The target was proteinase inhibitor I13 (potato inhibitor I) from Corchorus.

Target sequence: MSSYQDGGKSSCQETVVEKEETVKENRDFDDGKKRSWPELKGENVEIAKATILKERPDVYVVVLPEGAPWTMDYRSNRVRLAVNEKDQVVNVPVIG

Starting nanobody, numbered sequentially along the chain: EVQLVESGGGLVQAGGSLRLSCVASGIDIGGRQMAWYRQPPGNERDWVATIAEGLLVLADSVKGRFTVSRDNAKNTLYLQMNSLEPEDTATYYCWDPERGIWGQGTLVTVSS

Computed backbone of the complex, before any changes:
């Protein structure tokens, strides 16, 4: 008589997984300057780039197609823009 | 290895013009975001201008007097400075923000 317990069954309860909360790491010098541009979501990419560079000339801007994979590294002077085929920014631009 | 080498600095009378060059090696600057900074004597480096694909942004203090261009065939970035004032006296640096690479700088002295 062999007994084998099937302990791998997942719960039959519906589990609503909240969106993953982003935990910010303290890896950056906080210089008190602007680090996020929520107002640029939906804006034309060229206008967004010009706005960012005028306000923060010390950063560089990376433009990527919507849905392109991003590297998981952190850069304290990079702002990434995800851009759709209509040249509109689809993310909130942030330093990282 | 990537290097940026500035040249074209010197002594110039107020009202005069100079063109600075930044020759890049080890990297192709075409379409790349590049910047000019300057460090006045006894002060911190100040941003002067940024060129990126299709875009030129200038500090307010130099608008109408300075412009930036590049020659991709020579892998060279230029800063054209006109109507120079004594306050423009500084060591001028080109900068690649993505790699964090600075040139060694070229000194511009504007005499009255």

All structures and outcomes here were computed, and none was confirmed by experiment.

Swapping in phenylalanine in place of the binder's Glu53 and lysine in place of Leu58 made for a far weaker predicted binder. Both positions lay in CDR2. Glu53 had made a backbone hydrogen bond to the target's Lys49, whereas the new ring rested against Lys49 and Val61. The binder shifted, and its Leu55 lost contact with Lys49. Position 58 only grazed target Lys54 before and after, but neither substitution could be blamed alone.

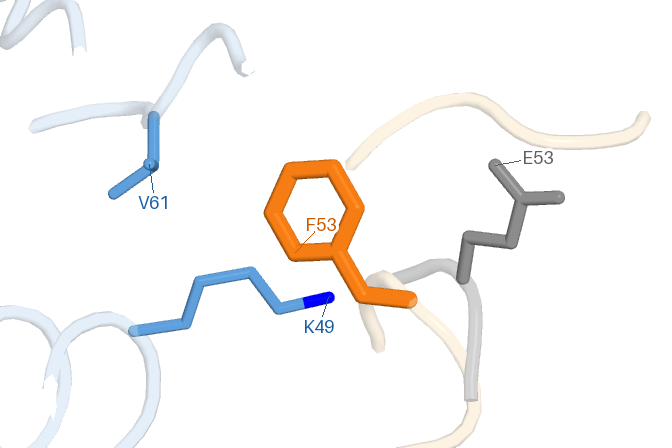
Phenylalanine in place of Glu53 beside target Lys49 and Val61, with the parent overlaid on the new pose (old side chain gray, new one orange, target residues blue). Here and below, any dashes link polar atoms that lie close in one sampled model; a bond that most other predictions lack is treated as absent in the text.

Introducing isoleucine in place of Leu58 and valine in place of Ala59 sharply decreased predicted affinity. In the parent, still the starting design, Leu58 had brushed target Lys54 and Ala59 had no consistent partner, yet the variant could not be placed reliably. Those sparse contacts did not explain the loss.

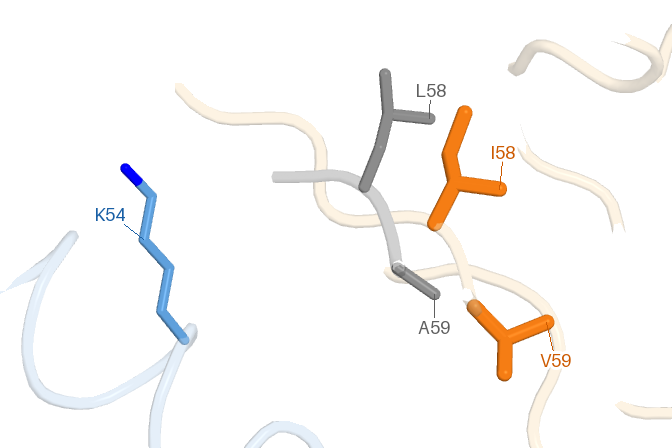
Isoleucine in place of Leu58 and valine in place of Ala59, with target Lys54.

Isoleucine in place of Gln33 with glutamine in place of Val57 was worth a look, because it severely impaired modelled binding. Gln33, in CDR1, had lain against the target's Leu53 and Tyr60 while hydrogen bonding to the backbone of Val59 and Val61. Val57 had leaned on target Lys54. No dependable binding geometry remained, perhaps because isoleucine's side chain cannot form hydrogen bonds, though the added polarity at 57 may also have hurt.

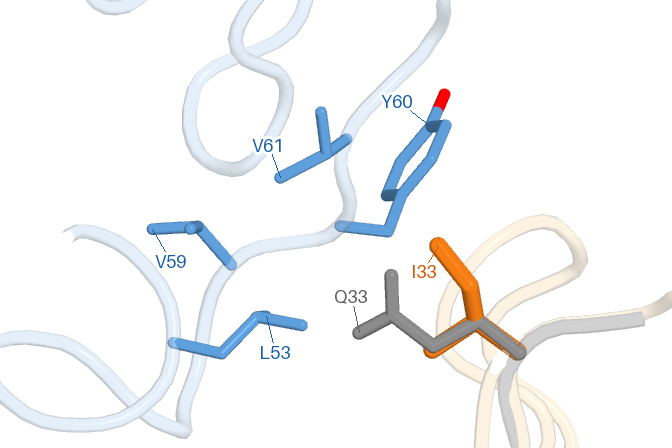
Isoleucine in place of Gln33, overlaid on the parent's pose, with target Leu53, Val59, Tyr60 and Val61.

With phenylalanine swapped in for Ala59, the nanobody was predicted to bind more weakly. Neither side chain kept up a contact with the target, so the interface offered no clear reason.

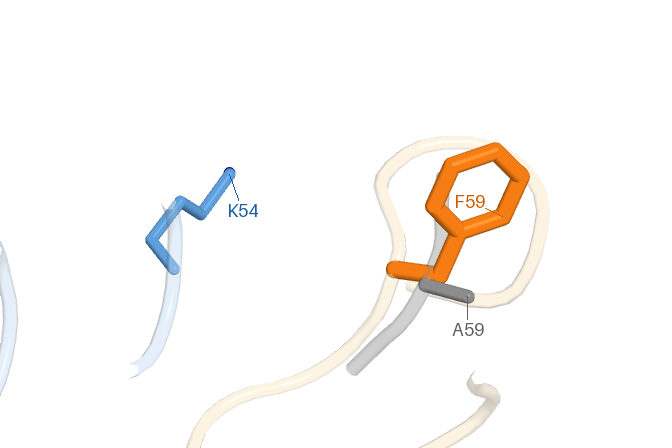
Phenylalanine in place of Ala59, with target Lys54.

Putting tyrosine in place of Thr50 and alanine in place of Val57 greatly lowered computed affinity. Thr50 had sat just within reach of the target's Leu53 and Pro57, and Val57 against its Lys54. The variant's position was uncertain. A large ring may have crowded the first site, while alanine may have left a gap at the second.

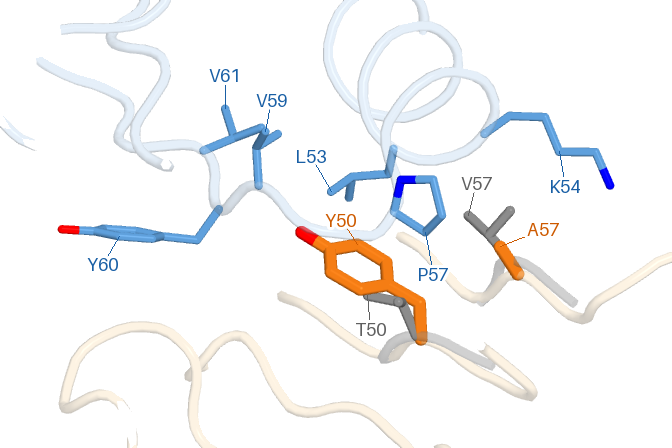
Tyrosine in place of Thr50 and alanine in place of Val57, overlaid on the parent's pose, with target residues including Leu53, Lys54 and Pro57.

Valine in place of Gln33 with phenylalanine in place of Leu55 deserved attention for a steep fall in predicted binding. No convincing complex emerged. Valine lacked the amide that suited Gln33 to the target's backbone, and phenylalanine added bulk where Leu55 had met Lys49 and Ala50 on the target's helix. Either could have been responsible.

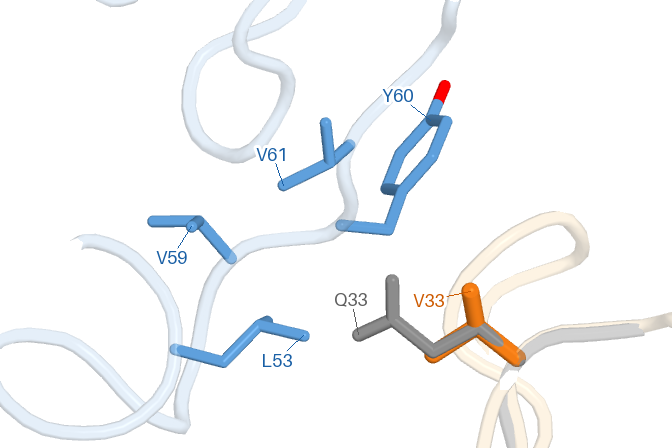
Valine in place of Gln33, overlaid on the parent's pose, with target Leu53, Val59, Tyr60 and Val61.

Swapping in serine in place of Gln33, on its own, left a much weaker binder in the prediction. Its placement was again unreliable. Serine can hydrogen bond, but it was probably too short to reach the backbone of target Val59 and Val61 or to cover Leu53 and Tyr60. Together with the isoleucine and valine variants, this suggested a need for both length and a polar tip.

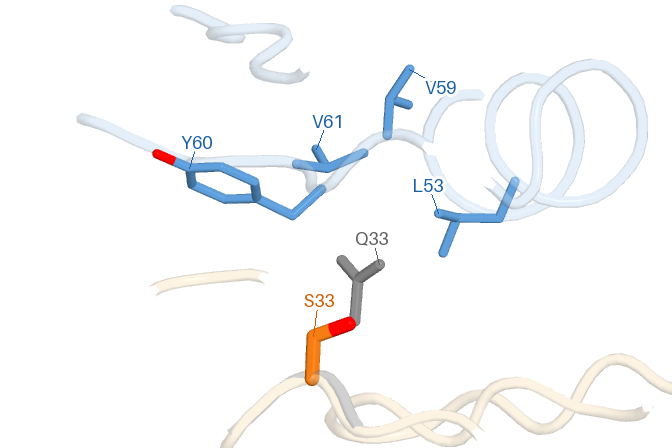
Serine in place of Gln33, overlaid on the parent's pose, with target Leu53, Val59, Tyr60 and Val61.

Introducing leucine in place of Pro97 cut expected affinity drastically. This CDR3 proline had rested on target Tyr60 and made a backbone hydrogen bond to Asn77, and without it there was no trustworthy pose. Leucine is also hydrophobic, so proline's compact ring and its restraint on the loop may have been what mattered.

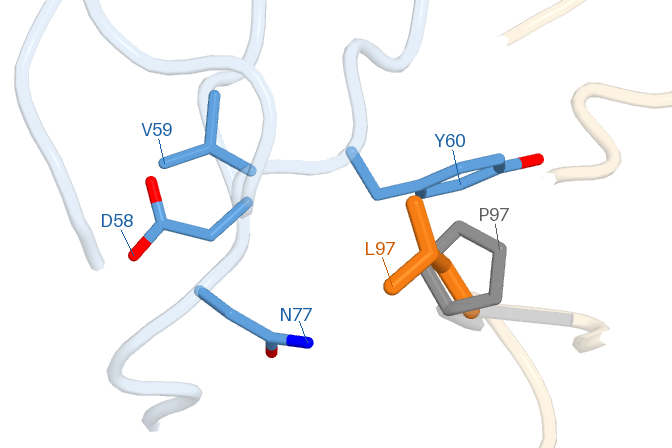
Leucine in place of Pro97, with target Asp58, Val59, Tyr60 and Asn77.

Glutamine in place of Leu55 was notable because it badly weakened modelled binding. Leucine had covered the target's Lys49 and Ala50, while the variant found no definite seat. The hydrocarbon stem of lysine and the methyl of alanine offer a greasy surface, presumably a poor match for an amide.

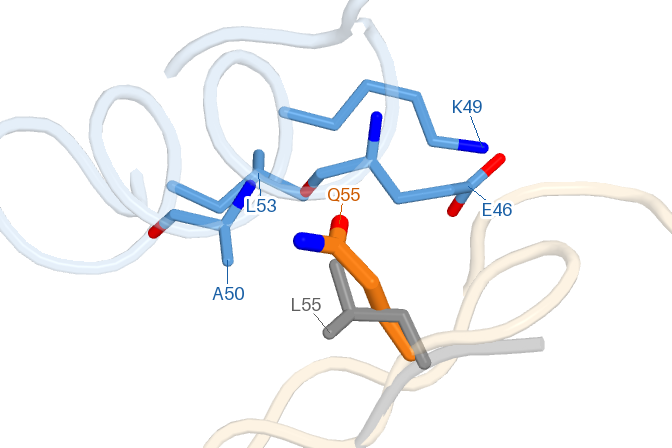
Glutamine in place of Leu55, overlaid on the parent's pose, with target Glu46, Lys49, Ala50 and Leu53.

Swapping in leucine in place of Ala52 and glutamine in place of Glu98 produced a far stronger predicted binder. Ala52 had lacked a regular partner, but leucine reached target Lys49. Nearby, the binder's Thr50 settled against target Leu53, and its Glu53 gained a salt bridge to Lys49, though it also approached the like-charged Glu46. In CDR3, glutamine kept position 98 against target Tyr60 while removing a negative charge. A closer fit along the helix, the neutral side chain or both may have helped. Both substitutions were carried into the new parent.

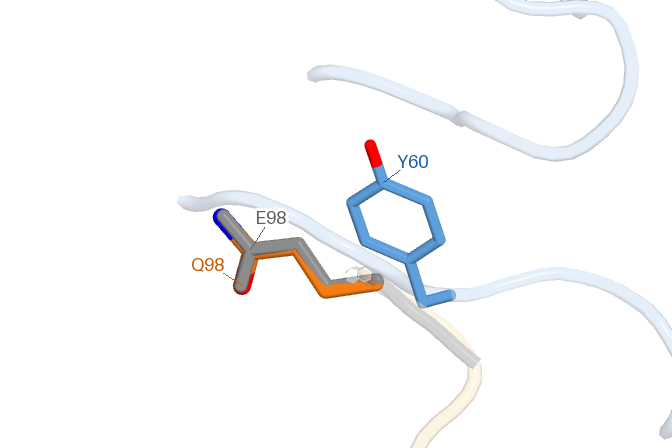
Glutamine in place of Glu98 beside target Tyr60, with the previous parent overlaid on the new pose.

Introducing phenylalanine in place of both Gln33 and Leu52 took predicted affinity far below that of this parent. The binder no longer had a well-defined position. A phenyl ring could not reproduce Gln33's hydrogen bonds to the target's backbone, in keeping with the earlier losses there, so its effect at 52, beside target Lys49, stayed unresolved.

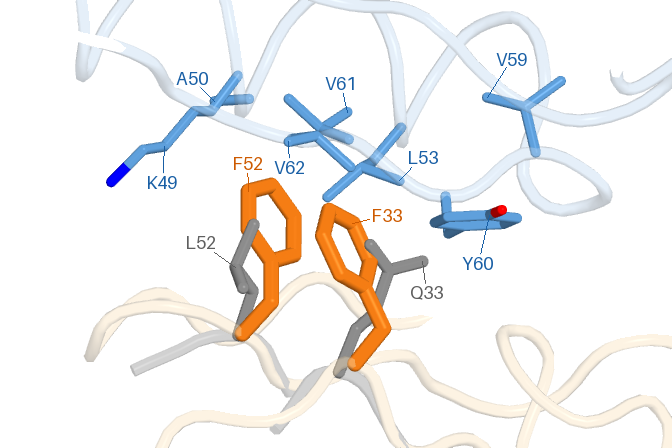
Phenylalanine in place of Gln33 and Leu52, overlaid on the parent's pose, with target residues including Lys49, Leu53, Val59, Tyr60 and Val61.

Methionine in place of Leu58 with serine in place of Pro97 merited a look, as it greatly impaired computed binding. In the parent, Leu58 now made a backbone hydrogen bond to target Lys54, and Pro97 still met Tyr60 and Asn77. The variant sat differently altogether, with methionine skimming the target from Cys12 to Thr15 and serine grazing its Lys49 and Leu53. Losing proline was a plausible cause, though this step did not isolate it.

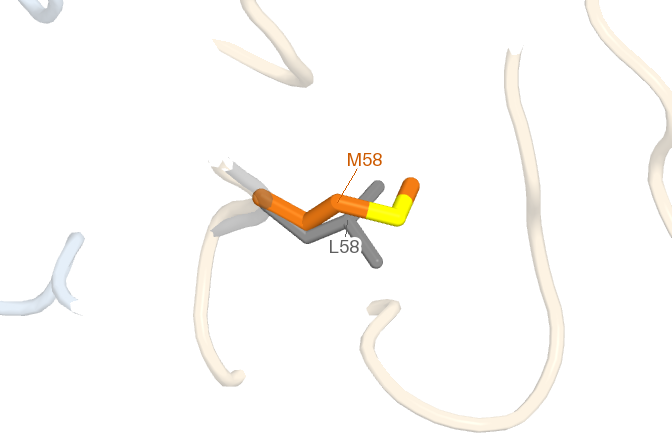
Methionine in place of Leu58, with the parent overlaid on the new pose and no target residue near enough to draw.

With tryptophan in place of Leu55, the nanobody was expected to be a far weaker binder. Leucine's fit against target Lys49 and Ala50 gave way to an uncertain arrangement. Glutamine had seemed too polar here, and tryptophan was probably too large.

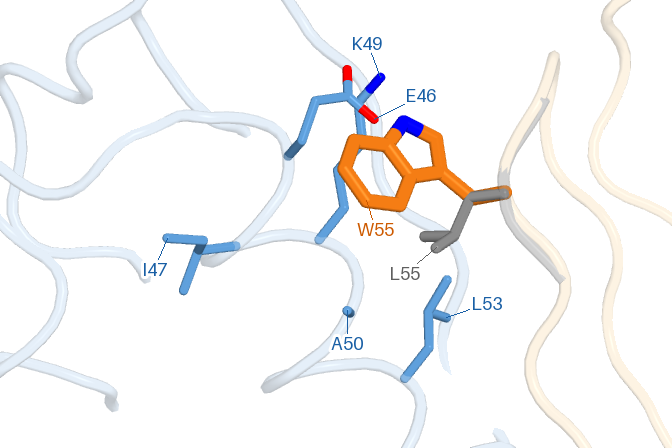
Tryptophan in place of Leu55, overlaid on the parent's pose, with target Glu46, Ile47, Lys49, Ala50 and Leu53.

Introducing methionine in place of Leu55 and isoleucine in place of Gln98 decreased predicted affinity. Methionine still lay against target Lys49 and Ala50, and isoleucine against Tyr60, so the contacts did not account for the decline. Their survival did fit the idea that position 55 accommodated a medium-sized hydrophobic side chain more readily than a polar or bulky one.

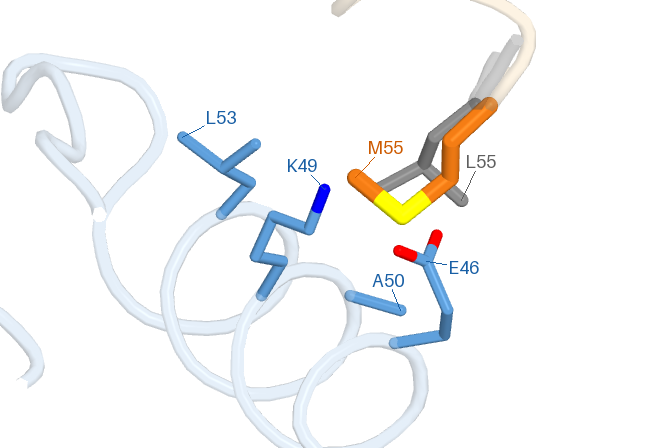
Methionine in place of Leu55, with target Glu46, Lys49, Ala50 and Leu53.

Arginine in place of Gly100 was worth a look, because it improved modelled binding. Glycine had made no lasting contact from this CDR3 position. Arginine formed a salt bridge with target Glu25 and hydrogen bonds to Ser76 and Asn77, a natural match for its long reach and charged, donor-rich tip. These gains apparently outweighed its closeness to the target's positive Arg75 and the loss of packing between binder Trp95 and target Asp58. The substitution joined the parent.

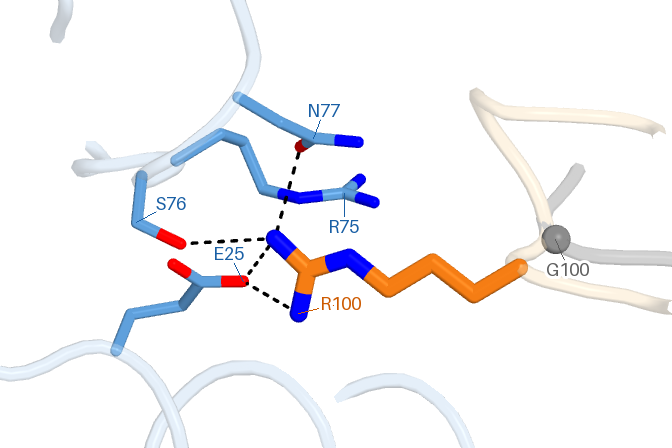
Arginine in place of Gly100, with target Glu25, Arg75, Ser76 and Asn77.

Swapping in isoleucine in place of Thr50 gave a far weaker predicted binder. Isoleucine kept threonine's contact with target Leu53 and added Pro57, but the binder's Glu53 lost its salt bridge to Lys49, and its Val57 came away from target Leu53. The extra bulk may have nudged CDR2 out of its fit along the helix.

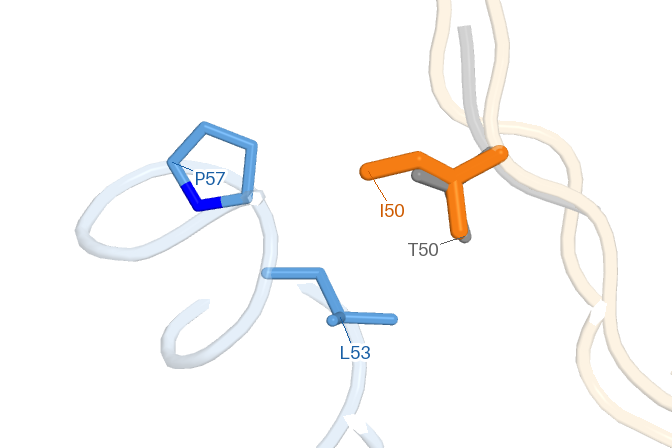
Isoleucine in place of Thr50, with target Leu53 and Pro57.

The best design overall carried leucine in place of Ala52, glutamine in place of Glu98 and arginine in place of Gly100. It was predicted to bind far better than the starting nanobody, with a confidently modelled interface.

Final sequence: EVQLVESGGGLVQAGGSLRLSCVASGIDIGGRQMAWYRQPPGNERDWVATILEGLLVLADSVKGRFTVSRDNAKNTLYLQMNSLEPEDTATYYCWDPQRRIWGQGTLVTVSS

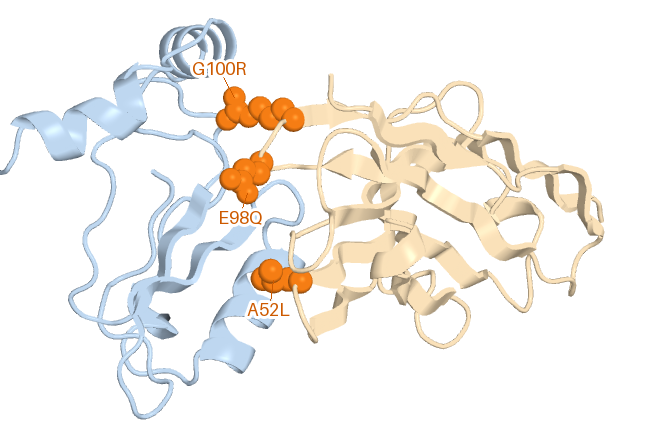
The whole final complex, with the target pale blue, the binder pale orange and the side chains that differ from the start as orange spheres.

The predictions favored a binder that engaged the target's helix, the strand around Tyr60 and the neighboring loops together. At the strand, they preferred glutamine at binder position 33 to hydrogen bond with the backbone, and proline at 97 against Tyr60. At the helix, they favored a medium-sized hydrophobic residue at 55, with leucine the best tried, and a small threonine at 50, supported by salt bridges from binder Glu53 to target Lys49 and from binder Asp60 to target Lys54. Leucine at 52 and glutamine at 98 were favored as a pair, and arginine at 100 suited the target's Glu25, Ser76 and Asn77.

They argued against shortening Gln33 or making it nonpolar, replacing Pro97, enlarging Thr50, and putting a polar or aromatic residue at 55. Even Ala59, which had no steady hold on the target, was best left small.